# Substitutions in a minibinder against a putative nickel-responsive regulator

Target, a putative nickel-responsive regulator from Lentisphaerota (possibly one domain of it): MSNLVRVSLSLEHKLLDDLSSLVAGHGYENRSEYIRDLIRSQMTKQRWQSGGEVVGTLTLIYNHHQRGLTERLVEIQHDCQEQILASTHVHLSHQICAEMIMLRGQGAGIQKLANALQQLKGVYHAELAICSPGDEFLGA

Starting binder, 72 residues: GMSFREIARLFRERAEDLIAEFKEAYARMEERNGGDGEPSEEQLRELAVLLRLFSKQLLRVFLRLLREARRQ

A model of the two together, with the target as the first chain:
């Protein structure tokens, strides 16, 4: 269980409006929760540069009828199999699939994997979420 | 503690509800845009917002399982 400290921030009116839009758009209950996640994300970005081990989820959305894509996805995932802890596959429509991949490894390597998959023809989006050090959202 | 294989199995089980919610949200978005075909740029932007939320929720499930496995 983490101890929370109250702080006060001075923000321009437009920036506060932008923050409120981000909070609502990302499904957070309040600004404090969103700000904590922003700080944790910045710390994770710094850790990527230092090469620390992280855990993450990578979700792909792609057209599974794209010629050669399925074979390429298998090849890339095989080459990275030591970083892949689990994956699951979902059909969203006749043409569109999602694949959700659980990862552990060096942050730079995981980012390279995400970038490589995003660049494939037929992959519409690759969304990477990473656990930063000190992340306590799974605590008691 | 739990084996790596058990963690993967439990993740799939615990993520099922989140996956179902995501599939339903995708279906509603697709219905608004008239069904089959290549997703529009607007659909892809909307999908990216949904994916950001669900990816974080999936990560929370995964981290909970890893924490449970370490305690055993």
């Amino acid at each position: 269980m983490s101890n929370l400290v109250r702080v006060s921030l001075s923000l321009e009116h437009k920036l506060l409006d932008d923050l409120s839009s981000l909070v609502a758009g990302h499904g957070y209950e309040n600004r404090s929760e969103y700000i904590r996640d922003l700080i944790r994300s910045q710390m994770t970005k710094q850790r990527w540069q230092s090469g620390g081990e992280v855990v993450g989820t990578l979700t792909l959305i792609y057209n599974h009828h794209q010629r050669g894509l399925t074979e390429r996805l298998v090849e890339i995932q095989h080459d990275c199999q030591e970083q892949i802890l689990a994956s699951t596959h979902v059909h969203l429509s006749h043409q569109i699939c999602a694949e959700m991949i659980m990862l552990r490894g060096q942050g730079a390597g995981i980012q390279k994997l995400a970038n490589a998959l995003q660049q494939l023809k037929g992959v519409y989006h690759a969304e990477l979420a990473i656990c930063s050090p000190g992340d306590e959202f799974l605590g008691a | 503690g739990m084996s790596f294989r058990e963690i993967a199995r439990l993740f799939r089980e615990r993520a099922e509800d989140l996956i179902a919610e995501f599939k339903e949200a995708y279906a509603r978005m697709e219905e608004r845009n008239g069904g089959d075909g290549e997703p529009s740029e607007e659909q892809l932007r909307e999908l990216a917002v949904l994916l950001r939320l669900f990816s974080k929720q999936l990560l929370r499930v995964f981290l909970r399982l890893l924490r449970e496995a370490r305690r055993q």

The binder lays two helices across a site formed mainly of target β-strands. The site offers nonpolar side chains such as V55, I61, L85, V90, M100 and M102, alongside the polar T57, T59, H125 and E127. All structures and binding outcomes here are computational predictions, not measurements. Each variant is built on the current lead, initially the starting binder, and changes always refer to binder residues.

## A8M + F11E

In helix 1, A8 touches target A86 and F11 rests on target M102. The pair is likely to be strongly detrimental to binding. Neither new residue holds a contact, and binder S55 loses its hydrogen bonds. A carboxylate is probably a poor partner for methionine, although A8M may contribute.

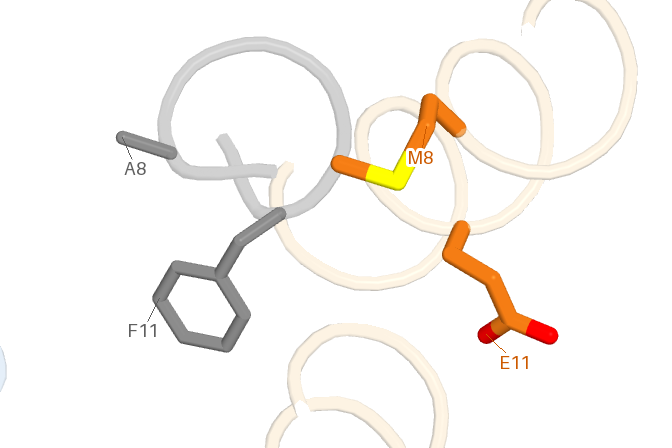
A8M + F11E, with no target residue near enough to draw; throughout the close-ups, old side chains are gray, new ones orange and target residues blue. Throughout, dashed lines are the polar contacts of just the one model drawn; the discussion ignores those that don't recur across predictions.

## L59V + R67F

In helix 2, L59 covers target V55 to T57 and A129 to C131, while R67 grazes target D135, L138 and G139. With these changes installed, the binder is predicted to be about equivalent, and the lead stands. V59 retains target G56, T57, A129 and C131, apparently enough, and F67 remains peripheral.

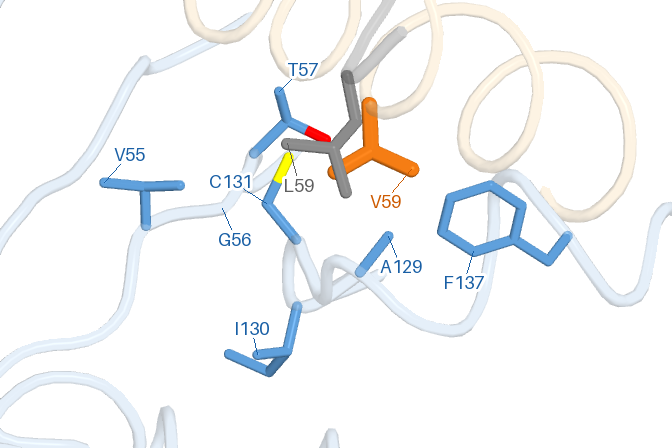
L59V with target V55, G56, T57 and A129 to C131.

## E30Q + R60E + F62H

E30 brushes target S93, R60 has no lasting partner, and F62 sits against target V55, L85 and M102. Following these changes, predicted binding is reduced. H62 keeps those neighbors and hydrogen-bonds to the target G56 backbone, while Q30 and E60 add nothing. Burying a more polar ring may be costly, but the charge changes could also matter.

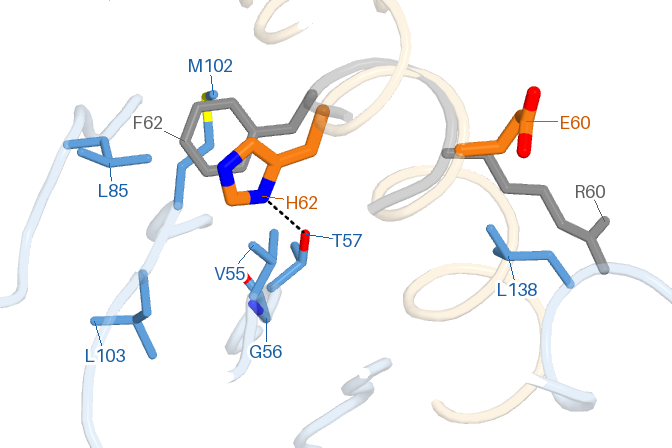
F62H and R60E with target V55, G56, L85 and M102.

## F11Y + I19V + L58Y

F11 meets target M102, I19 spans target V90 and M100, and L58 also meets M100. Relative to the current lead, this variant is modelled as a poorer binder. Both tyrosines keep their methionine partners, but V19 no longer reaches M100. Looser packing there is one possible cause.

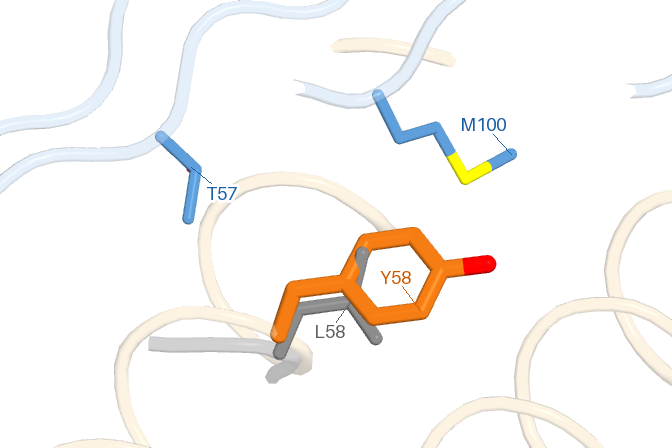
L58Y with target T57 and M100.

## R12L + K56R + R67A

R12 hydrogen-bonds to the target S87 backbone and K56 to target Y28, while R67 lies at the rim. The computed verdict is essentially unchanged binding, so the lead is kept. Both bonds disappear and L12 settles against target T88, suggesting that these polar contacts are dispensable or readily offset.

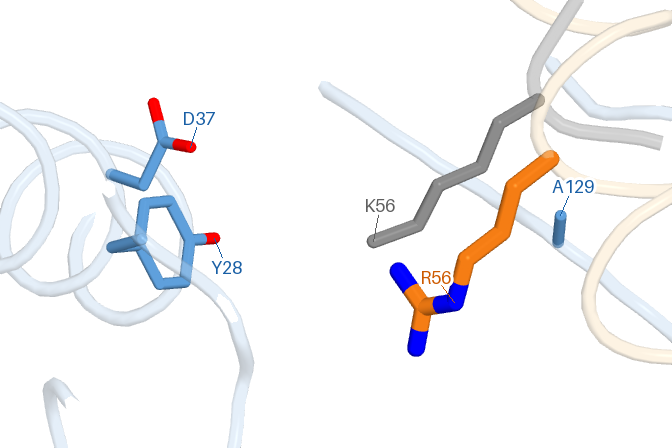
K56R with target Y28, D37 and A129.

## D36E + P39L + S55A

In the binder's loop, D36 skims target H94 and P39 leans on target Y124; in helix 2, S55 hydrogen-bonds to target T57 and T59. The set is likely to be neutral for binding and is not retained. The loop's hold on Y124 loosens, and A55 touches target E127. The serine hydroxyl seems inessential here.

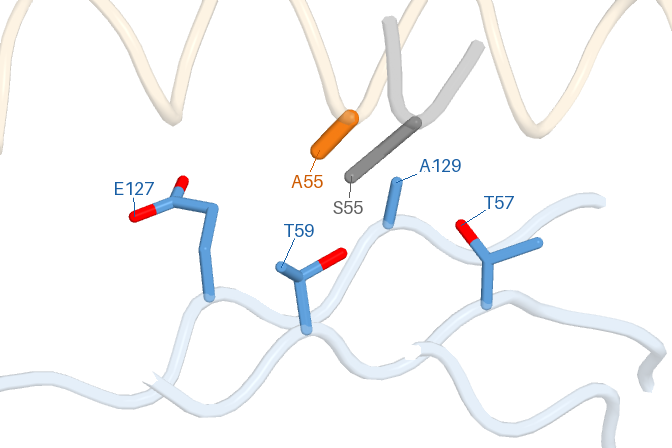
S55A with target T57, T59, E127 and A129.

## A8W + L63F + R64W

A8 touches target A86, L63 lies against target V55, C131 and F137, and R64 has no stable partner. With these aromatics installed, the binder is expected to be inferior. W8 extends to target S87 and M102, F63 gives up V55, and W64 finds no partner. The extra bulk may fit poorly, though the contacts give no clear explanation.

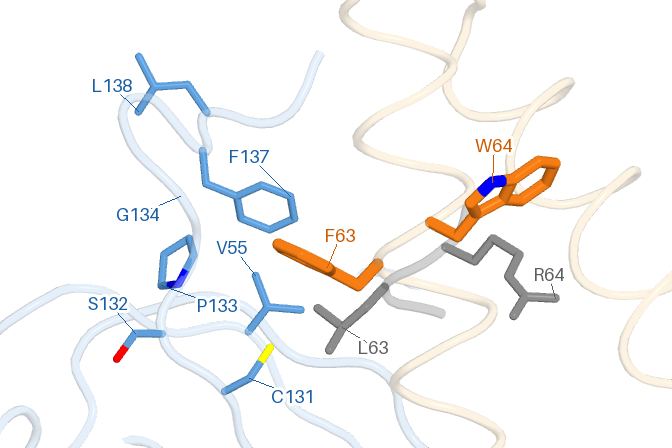
L63F and R64W with target V55, C131 and F137.

## F11V + F62I

Both phenylalanines contact target M102, and F62 also reaches target V55 and L85. Following the changes, modelled binding is reduced. V11 and I62 touch only M102, and binder L58 parts from target M100. The smaller, branched side chains probably underfill this nonpolar patch.

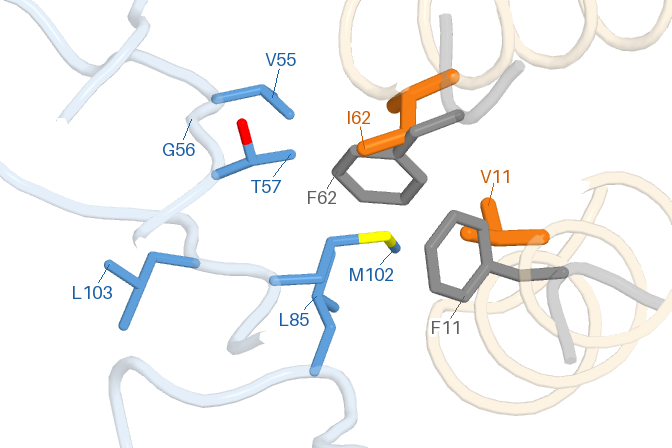
F11V + F62I with target V55, L85 and M102.

## Y26L + E38A + L44E

Y26 lies across target L92 and I96, E38 hydrogen-bonds to target Y124, and L44 rests against that tyrosine. The changes are predicted to make a poorer binder than the current lead. L26 keeps only L92, A38 scarcely reaches Y124, and E44 disengages. Weakening several contacts at this end together plausibly accounts for the loss.

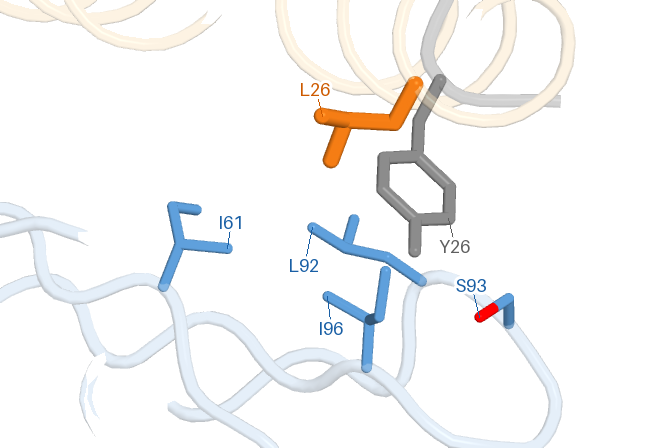
Y26L with target I61, L92, S93 and I96.

## F11D + F62Y + L66Y

F11 contacts target M102, F62 contacts target V55, L85 and M102, and L66 touches V55. The predicted verdict is greatly reduced binding. The binder shifts position: D11 is unengaged, Y62 hydrogen-bonds to target T88, and Y66 to target R104, both leaving V55. As with F11E, an acid replacing the ring beside M102 is a suspect, but is not isolated.

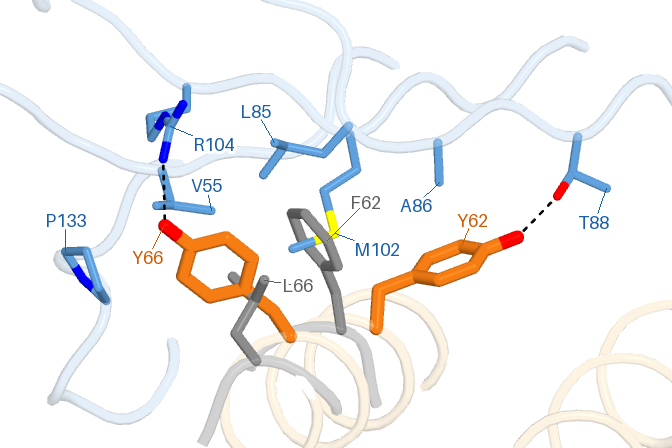
F62Y and L66Y with target V55, L85, T88, M102 and R104.

## F4W + F11H + F62Y

F4 rests on target L85, next to the patch that F11 and F62 share around target M102. This combination is likely to be strongly beneficial for binding, and it becomes the current lead. W4 spans target L85 and R104, and H11 keeps M102. Y62 preserves the phenylalanine's contacts, adds target G56 and hydrogen-bonds to the target L103 backbone.

Broader ring coverage and a satisfied hydroxyl plausibly help, although no change can be credited alone. F62Y also appears in the preceding variant, so its value probably depends on its neighbors.

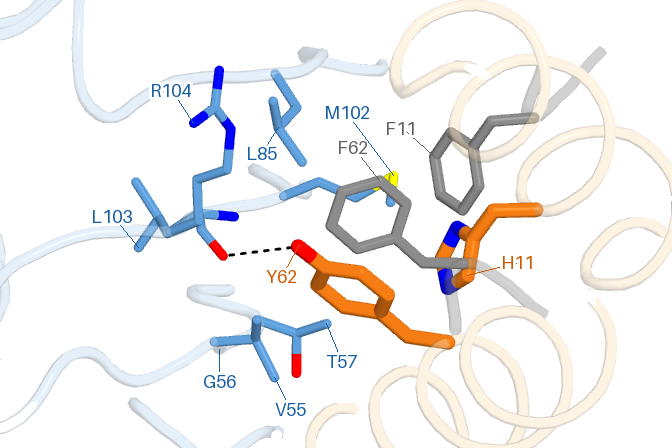
F11H and F62Y with target V55, L85, M102, L103 and R104.

## R60K + L66I

In the new lead, R60 hydrogen-bonds to target Y28 and L66 touches target V55. With both changes installed, the binder is expected to be roughly equivalent, leaving the lead in place. K60 releases Y28 while I66 keeps V55, so the Y28 contact again appears expendable.

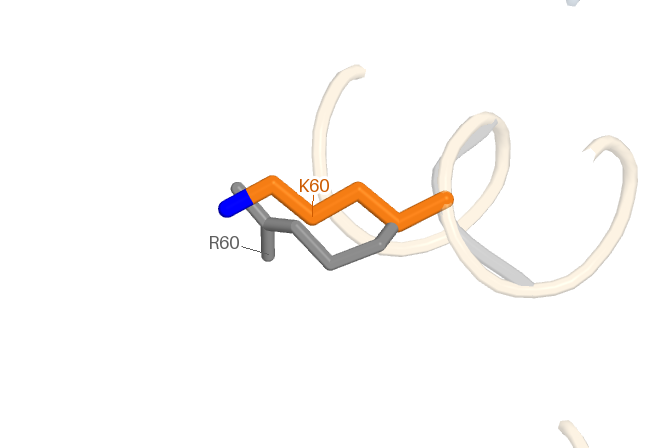
R60K, with no target residue near enough to draw.

## Y26I + L51H

Y26 covers target L92 and I96, while L51 bridges target T59 to I61 and H125 to E127. Following these changes, predicted binding is largely unaltered, and neither is adopted. I26 only brushes I96, but H51 keeps most of the leucine's contacts and hydrogen-bonds to T59 and H125. Those partners may compensate for its polarity.

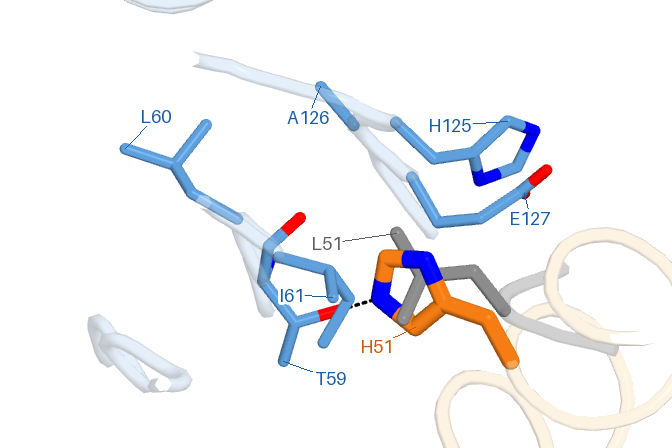
L51H with target T59, I61, H125 and E127.

## A48R + Y62V

A48 touches target H125, and Y62 fills the patch at target V55, L85 and M102 while bonding to the target L103 backbone. Relative to the current lead, the pair yields a poorer predicted binder. R48 retains H125, whereas V62 keeps only M102. Loss of the ring and hydroxyl is the likelier cause.

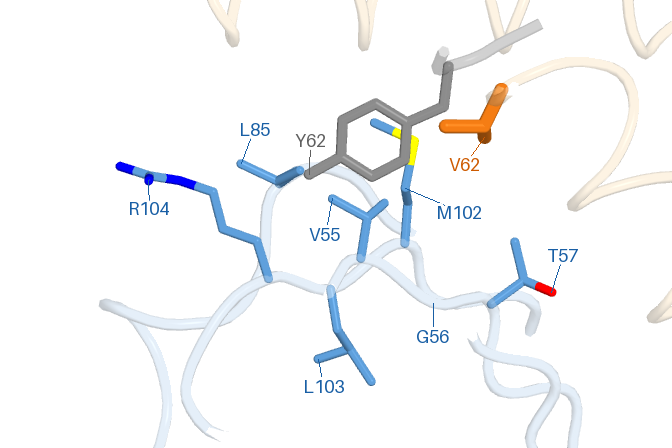
Y62V with target V55, L85, M102 and L103.

## L51F + L53M + Y62H

L51 bridges the target strands bearing T59 and H125, L53 touches target H26, and Y62 reaches target L85 and L103. The modelled verdict is sharply reduced binding. F51 leaves the H125 strand, M53 disengages, and H62 keeps only target V55 and M102. The combined losses probably unsettle helix 2.

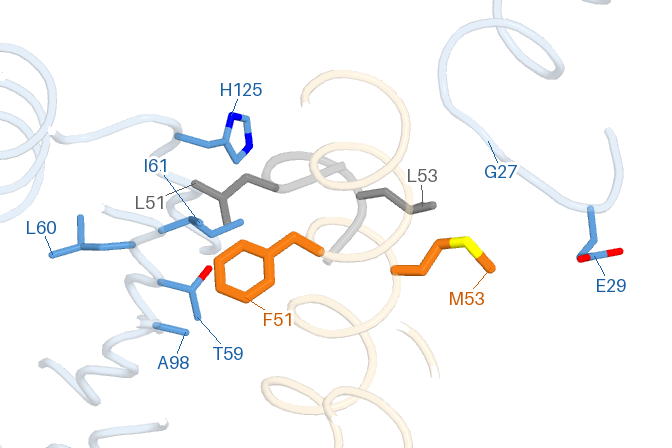
L51F and L53M with target T59, I61, A98 and H125.

## F54W + Y62P

F54 lies against target T59 and M100, two helical turns from Y62 and its patch around target M102. The pair is likely to be highly detrimental to binding. W54 loses its footing and P62 merely grazes M102. Proline lacks a backbone NH and may also distort the helix.

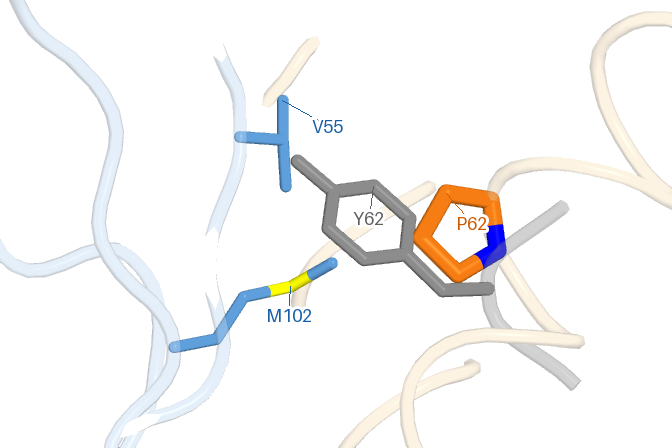
Y62P with target V55 and M102.

## I7L + F22V

I7 skims target M102, and F22 sits against target I61 and L92. With these changes installed, the binder is predicted to be markedly inferior. It moves on the target, with L7 out of contact and V22 just reaching L92. The F22 ring may be needed to seat helix 1.

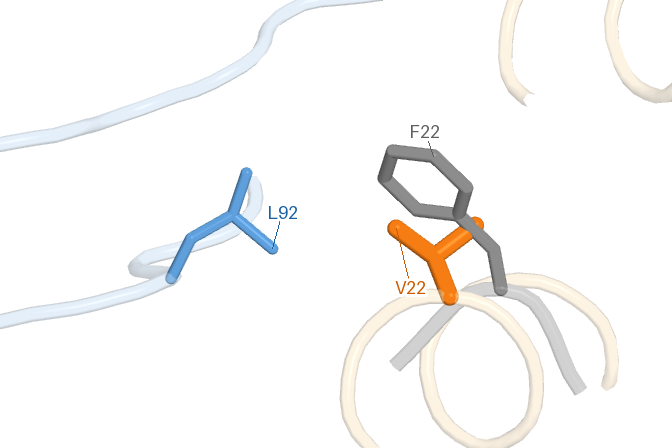
F22V with target L92.

## L53I + F54Y

L53 touches target H26, and F54 contacts target T59 and M100. Following these conservative changes, computed binding is greatly reduced. The binder again shifts, I53 loses H26, and Y54 only grazes M100. Position 54 may lack room for more than phenylalanine, though both variants that enlarge it carry another change.

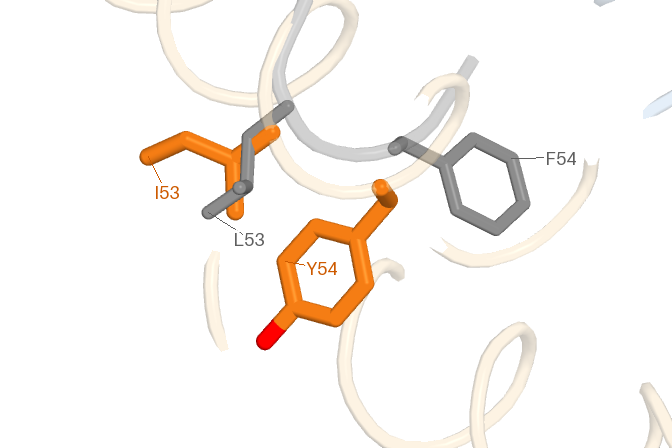
L53I + F54Y, with no target residue near enough to draw.

## S55N + L59H

S55 hydrogen-bonds to target T57 and the target E127 backbone, while L59 covers target V55 to T57, A129 and I130. Relative to the current lead, the pair makes a better predicted binder and is carried forward. N55 bonds to both the T57 and E127 backbones and to target T59. H59 keeps most of the leucine's contacts and bonds to T57. Binder R70 also gains a salt bridge with target E136. The amide and imidazole probably suit this threonine-rich surface, though their contributions are not separated.

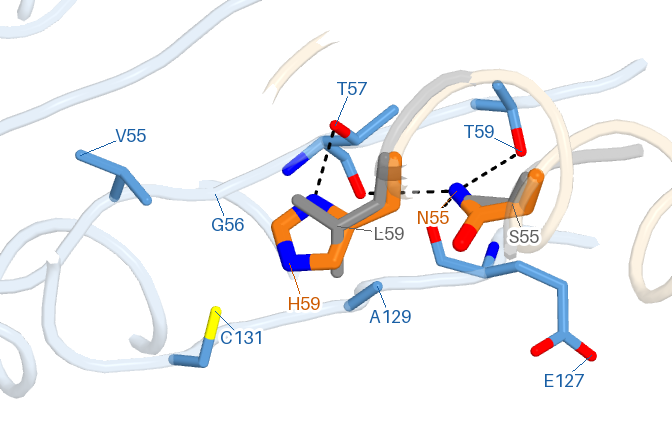
S55N + L59H with target V55, T57, T59, E127 and A129.

## Final design

The best design carries F4W + F11H + S55N + L59H + F62Y. Its modelled interface is confident, and it is predicted to bind far better than the starting binder.

Final sequence: GMSWREIARLHRERAEDLIAEFKEAYARMEERNGGDGEPSEEQLRELAVLLRLFNKQLHRVYLRLLREARRQ

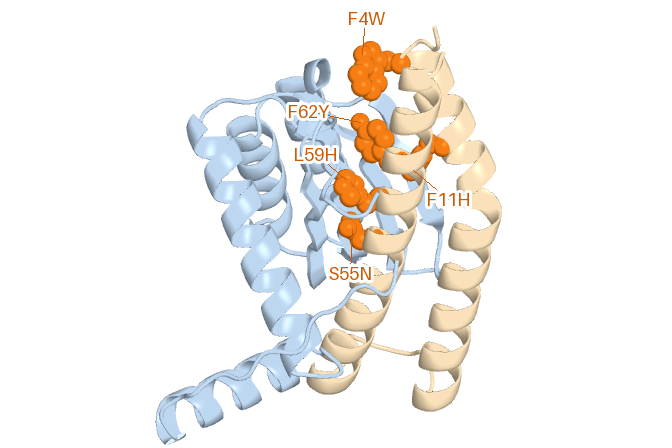
The final complex, with the target pale blue, the binder pale orange and side chains that differ from the start as orange spheres.

## What the target favors

The predictions favor aromatic coverage of target V55, L85 and M102, supplied together by binder W4, H11 and Y62, with the tyrosine hydroxyl reaching the target L103 backbone. Near target T57, T59 and E127, they favor side chains that both pack and hydrogen-bond, as binder N55 and H59 do.

They also support keeping binder F22 against target I61 and L92, binder F54 and I19 near target M100, and leucine or possibly histidine at binder position 51. Rim positions such as 56 and 67 appear permissive.

Because changes come in groups, the cautions are inferences. The predictions disfavor acids at binder position 11, histidine, branched aliphatics or proline at 62, a small residue at 22, larger rings at 54, and stripping the contacts around target Y124.